Editing an antibody Fv against the carrier domain of atrochrysone carboxylic acid synthase

The target was the carrier domain of Aspergillus terreus atrochrysone carboxylic acid synthase: VDSNSTAARALALVAKEAGMEVTDLQDDAIFANLGVDSLMSLVIAEKFREELGVVVAGSLFLEYPTVGDLKSWLLEYY

The starting Fv, numbered sequentially along each chain, was: VH: QVQLVQSGAEVKKPGASVKVSCKASGYTFTDTFMHWVRQAPGQGLEWMGYILPRSGLTKYNEKFKGKATMTSDTSASTAYMELSSLRSDDTAVYYCARVQRRRGGFRYWGQGTTVTVSS VL: DIVMTQSPSTLSASVGDRVTITCKASQSVYRFVAWYQQKPGKAPKLLISDASTLQSGVPSRFSGSGSGTEFTLTISSLQPDDFATYFCQQDFILHKTFGQGTKLEIK

All structures and binding effects described here were predicted by computation, not measured.

1. The first design combined VH G104H in CDR-H3 with VL F32K in CDR-L1. The glycine had shared a backbone hydrogen bond with target E76, and the phenylalanine had rested against target V55, W73 and Y77. The modelled interface improved over the start, making this design the reference. In a shifted pose, the histidine met target Y77, the lysine hydrogen-bonded to target Y78 and the V55 backbone, and VH F33 gained contacts while CDR-L3 lost some. Neither edit could be credited alone.

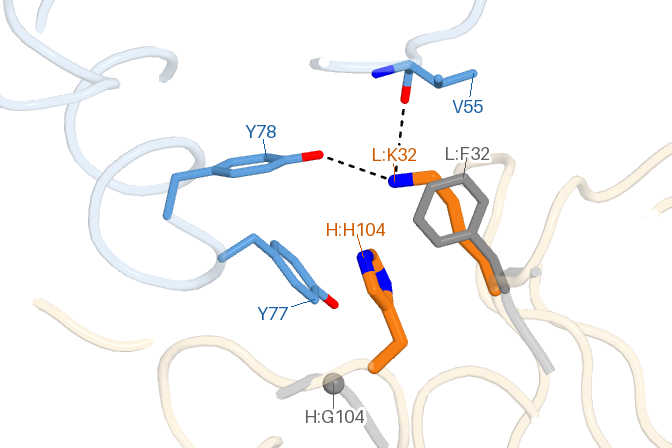
VL F32K and VH G104H near target V55, Y77 and Y78, with the old binder overlaid on the new pose (old side chains gray, new orange, target blue). Throughout, dashed lines are the polar contacts of just the one model drawn; a bond that most other predictions lack is treated as absent in the text.

2. VH H104A and VL Y30R replaced side chains lying against target Y77 and V55, respectively. The modelled interface deteriorated sharply, and the reference stood. No reliable pose emerged, so the loss of either ring may have been responsible.

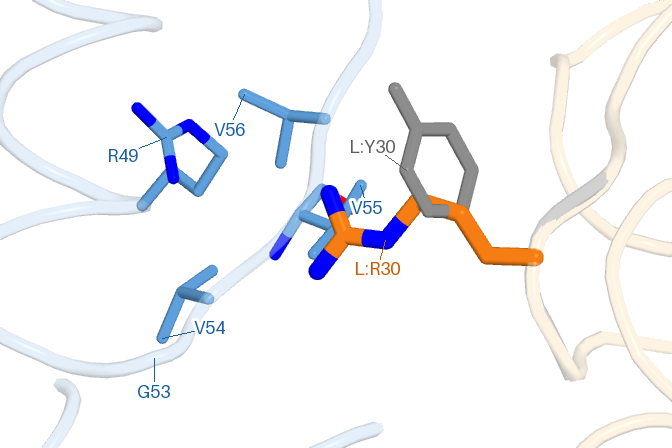
VL Y30R, overlaid on the earlier pose, near target R49, V54 and V55.

3. VH Y50M changed a CDR-H2 tyrosine that only grazed target E63 and Y64. The modelled interface improved greatly, and this design became the reference. Methionine settled against target Y64, although VL K32 lost its bond to the target V55 backbone. A slimmer, flexible side chain probably fitted better beside the target's ring.

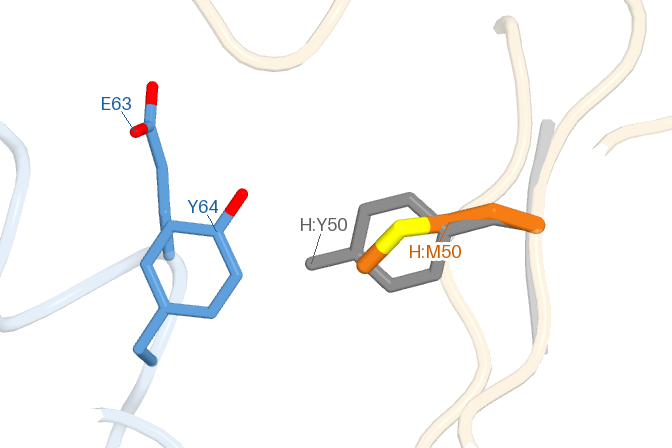
VH Y50M beside target E63 and Y64.

4. In CDR-L3, VL F92R replaced a ring covering target V55, V56 and A57. A large deterioration of the modelled interface followed, and the edit was dropped. Arginine found no stable contact, and VH contacts rearranged around target Y64. This nonpolar patch was probably a poor home for a charge.

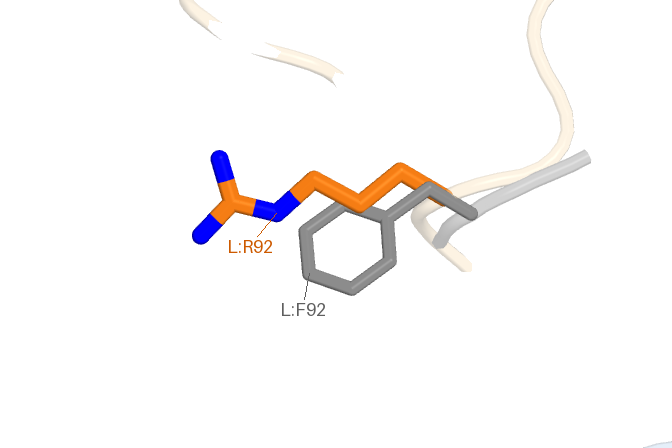
VL F92R, with the old binder overlaid on the new pose.

5. VH L52F in CDR-H2 was paired with VL Y30R. The leucine had touched target S72, and the tyrosine target V55. The modelled interface deteriorated severely, so neither edit was kept. The pose was uncertain, as in design 2, casting suspicion on the shared VL Y30R without clearing the bulkier phenylalanine.

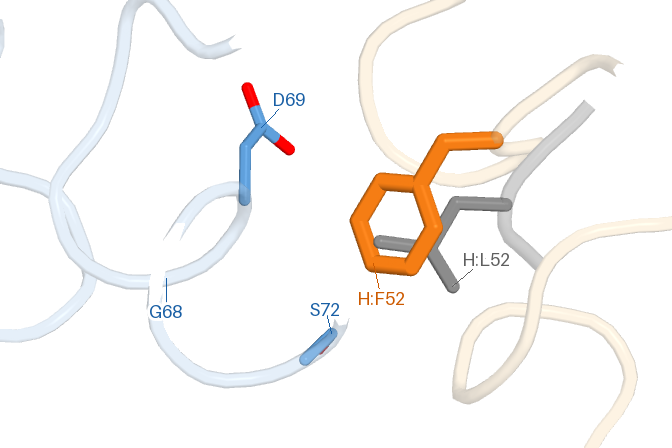
VH L52F near target G68, D69 and S72.

6. VL F92M and VL I93P altered the ring on target V55, V56 and A57 and its neighbor, which skimmed target A57 and E63. The modelled interface deteriorated greatly, and both were discarded. Proline reached target W73, but methionine scarcely met target V55. Lost aromatic packing, a constrained loop or both could have been responsible.

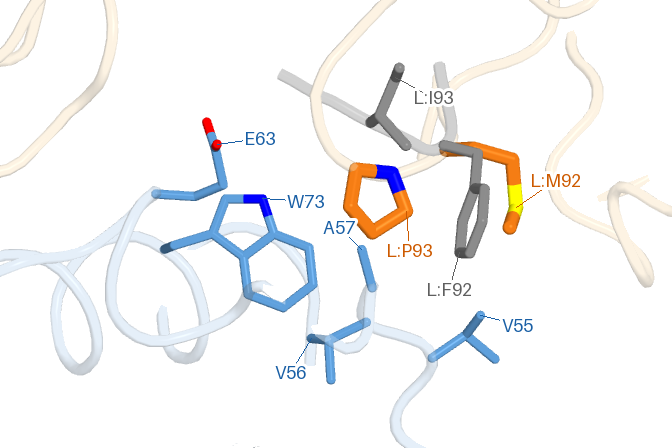
VL F92M and VL I93P with target V55, V56, A57, E63 and W73.

7. VH R54K exchanged a CDR-H2 arginine that only brushed target S72. The modelled interface improved, giving a new reference. Lysine made the same marginal contact, while VH R101 came to rest against target E76. The contacts did not clearly explain the gain.

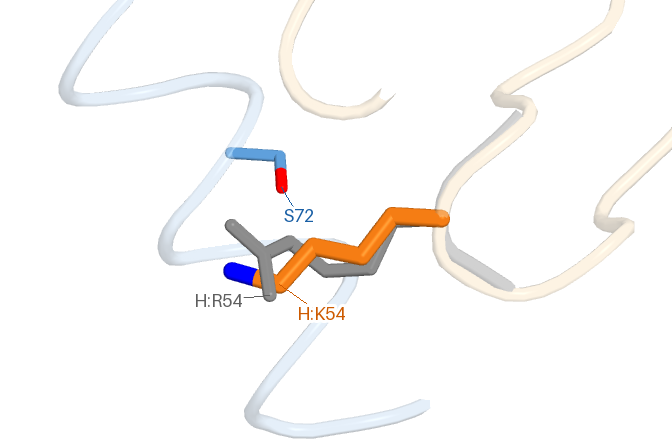
VH R54K beside target S72.

8. VH F33M in CDR-H1 came with VH V99K in CDR-H3. The phenylalanine had spanned target Y64, S72, W73 and E76, and the valine had touched target E76 and Y77. The modelled interface deteriorated, leaving the reference in place. Lysine bonded to the target E76 backbone, but methionine missed target S72 and VL K32 lost its bond to target Y78. The new bond apparently did not offset these losses.

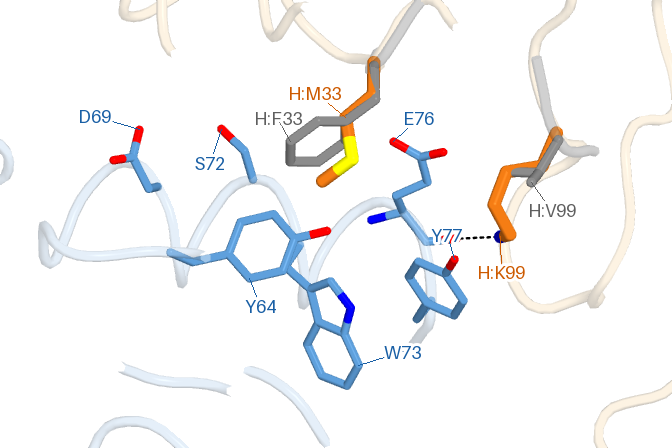
VH F33M and VH V99K among target Y64, S72, W73, E76 and Y77.

9. VH M50Y restored the original tyrosine where methionine now lay only lightly against target Y64. The modelled interface deteriorated steeply, so methionine stayed. Tyrosine again grazed target E63 and Y64, and VH R101 lost its packing against target E76. With both side chains making so little contact, the preference probably reflected fit more than direct packing.

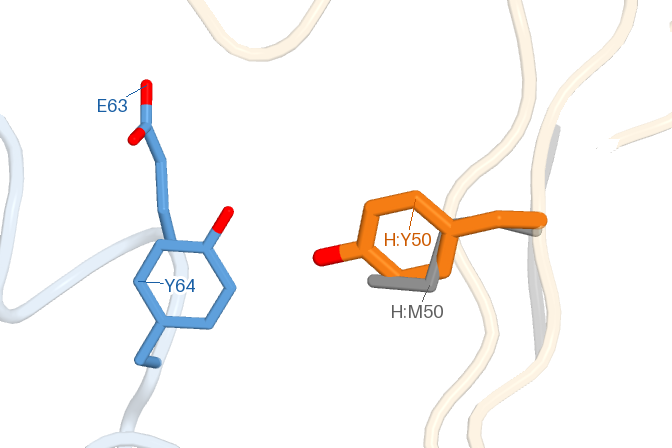
VH M50Y beside target E63 and Y64.

10. VH R102L in CDR-H3 accompanied VL Y30K. The arginine had contacted target Y78 and shared a backbone hydrogen bond with target E76, while the tyrosine had leaned on target V55. The modelled interface deteriorated heavily, and the pair was dropped. Without a dependable pose the cause stayed open, though VL Y30 had again been replaced.

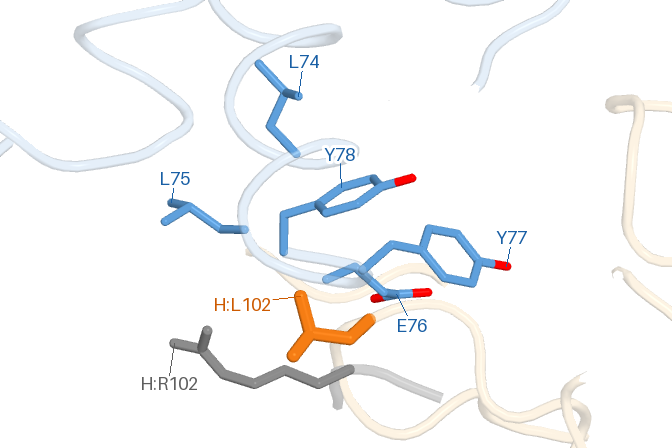
VH R102L, overlaid on the earlier pose, near target E76, Y77 and Y78.

11. VH F33L and VH V99M replaced the ring spanning target Y64, S72, W73 and E76 and the valine beside target E76 and Y77. The reference held, as the modelled interface deteriorated greatly. Methionine kept the valine's partners, but leucine lost target S72 and W73. Together with design 8, this suggested that the helix surface suited a broad ring, although neither design isolated that edit.

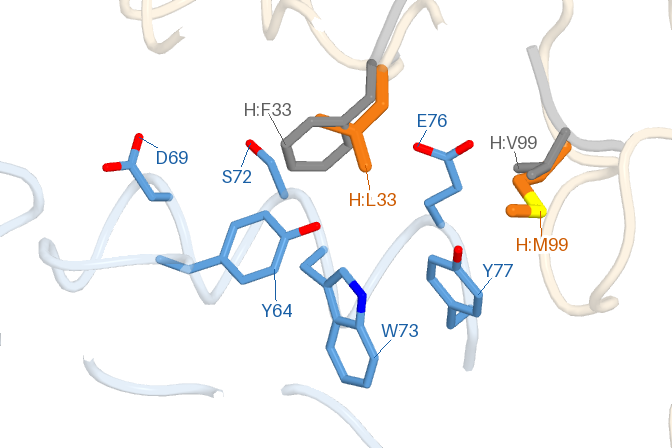
VH F33L and VH V99M among target Y64, S72, W73, E76 and Y77.

12. VH R102G removed the side chain that lay against target Y78 and bonded to its backbone. The modelled interface was essentially unchanged, and the reference kept arginine. Glycine lost those contacts but preserved the backbone hydrogen bond with target E76, suggesting that the arginine side chain contributed little.

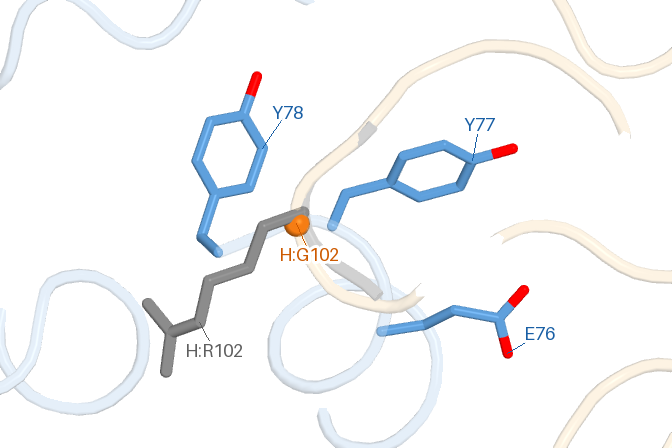
VH R102G near target E76, Y77 and Y78.

13. VH T32H in CDR-H1 was combined with VH S55F in CDR-H2. The threonine had hardly reached target E76, and the serine had hydrogen-bonded to target D69. The modelled interface improved, and both edits entered the reference. Histidine packed against and hydrogen-bonded to target E76, while phenylalanine traded the serine's bond for contact with target D27 and G68. The longer reach of either side chain could have supplied the gain.

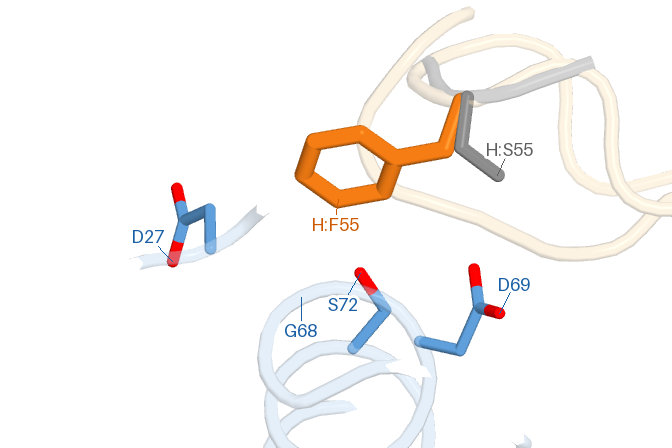
VH S55F with target D27, G68, D69 and S72.

14. VH R101H changed a CDR-H3 arginine in faint contact with target L75 and E76. The modelled interface held about level, and the edit was not adopted. Histidine hydrogen-bonded to the backbone of both residues, perhaps merely replacing bonds that they could make with water.

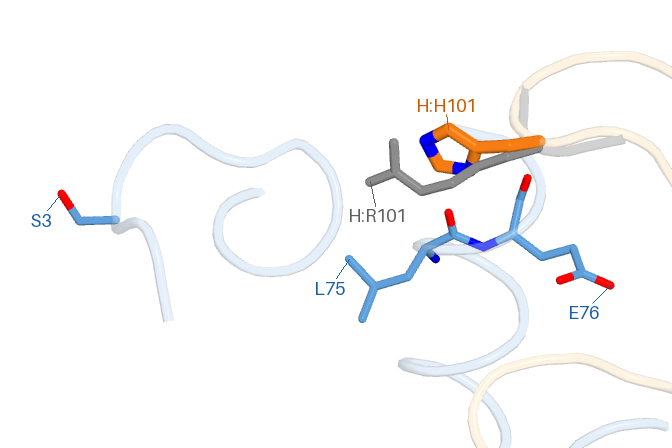
VH R101H near target S3, L75 and E76.

15. VH L57H replaced a CDR-H2 leucine resting on target P65 and D69. This made little difference to the modelled interface, so leucine remained. Histidine hydrogen-bonded to target D69 but gave up target P65, while VH M50 and VL L94 gained contact with target Y64. Gains and losses seemingly balanced.

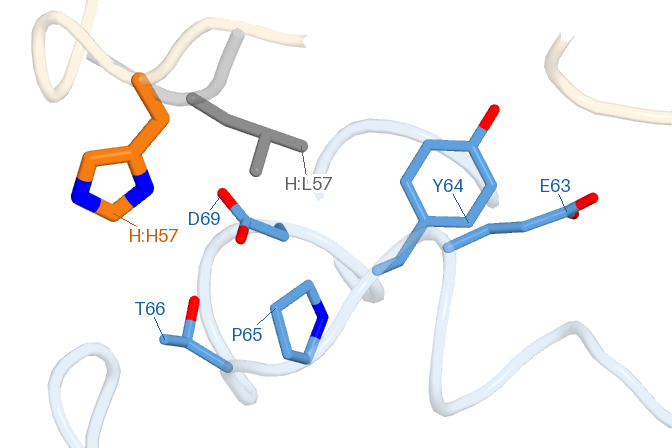
VH L57H beside target Y64, P65 and D69.

16. VH V99L lengthened the side chain touching target E76 and Y77. The modelled interface stayed much the same, and valine was retained. Leucine kept both partners, and CDR-H2 gained packing against target Y64, but VH F33 lost its backbone bond to target E76. The extra bulk appeared tolerated without being useful.

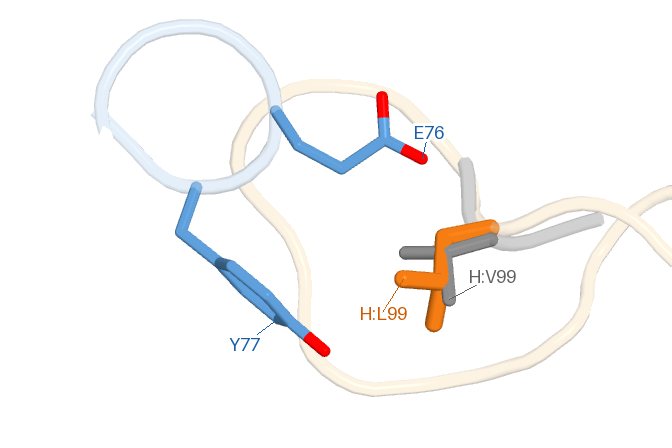
VH V99L beside target E76 and Y77.

17. VH L57W and VL Y30A replaced the leucine on target P65 and D69 and the tyrosine on target V55. The modelled interface deteriorated sharply, and the reference stood. The binder could not be placed with confidence. Tryptophan may have been too large, but the result also matched every other design lacking VL Y30.

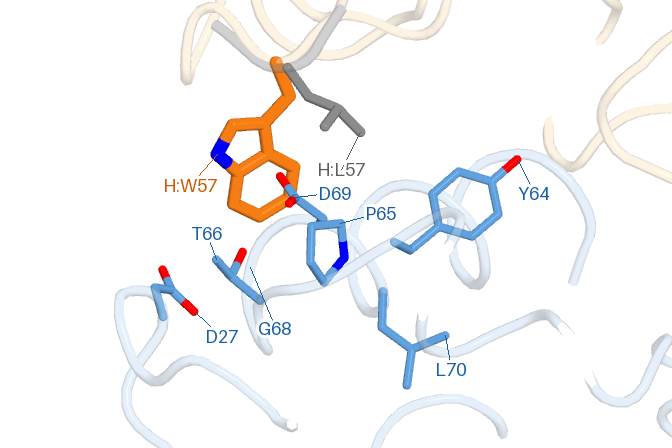
VH L57W, overlaid on the earlier pose, near target P65, G68 and D69.

Design 13 was the best overall, with a confidently modelled interface that had improved greatly over the start. It carried VH T32H, Y50M, R54K, S55F and G104H together with VL F32K: VH: QVQLVQSGAEVKKPGASVKVSCKASGYTFTDHFMHWVRQAPGQGLEWMGMILPKFGLTKYNEKFKGKATMTSDTSASTAYMELSSLRSDDTAVYYCARVQRRRHGFRYWGQGTTVTVSS VL: DIVMTQSPSTLSASVGDRVTITCKASQSVYRKVAWYQQKPGKAPKLLISDASTLQSGVPSRFSGSGSGTEFTLTISSLQPDDFATYFCQQDFILHKTFGQGTKLEIK

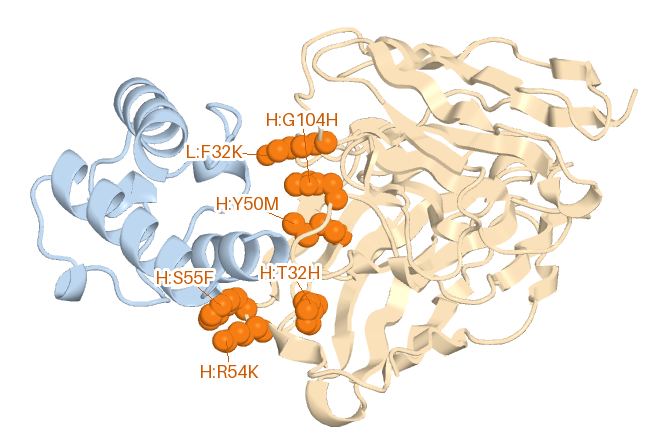
The final complex, with the target pale blue, the binder pale orange and side chains that differ from the start as orange spheres.

The predictions favored aromatic cover on two parts of the target: VL F92 and VL Y30 on the nonpolar loop at target V55 to A57, and VH F33 across target Y64, S72, W73 and E76. They argued against arginine at VL 92 and, less directly, against losing any of these rings, since VL Y30 and VH F33 were only ever changed alongside other edits. The clearest preference, seen in both directions, was for flexible methionine over tyrosine at VH 50, beside target Y64.

Around that core, the predictions favored lysine over arginine at VH 54 and two pairs of edits. One placed VH H104 on target Y77 and VL K32 within hydrogen-bonding reach of target V55 and Y78. The other placed VH H32 on target E76 and VH F55 over target D27 and G68. Valine or leucine served at VH 99, and VH 102 could do without its side chain. Extra hydrogen bonds from VH 57 or VH 101 brought no clear predicted benefit, so preserving the rings and their fit appeared to matter more than simply adding polar contacts.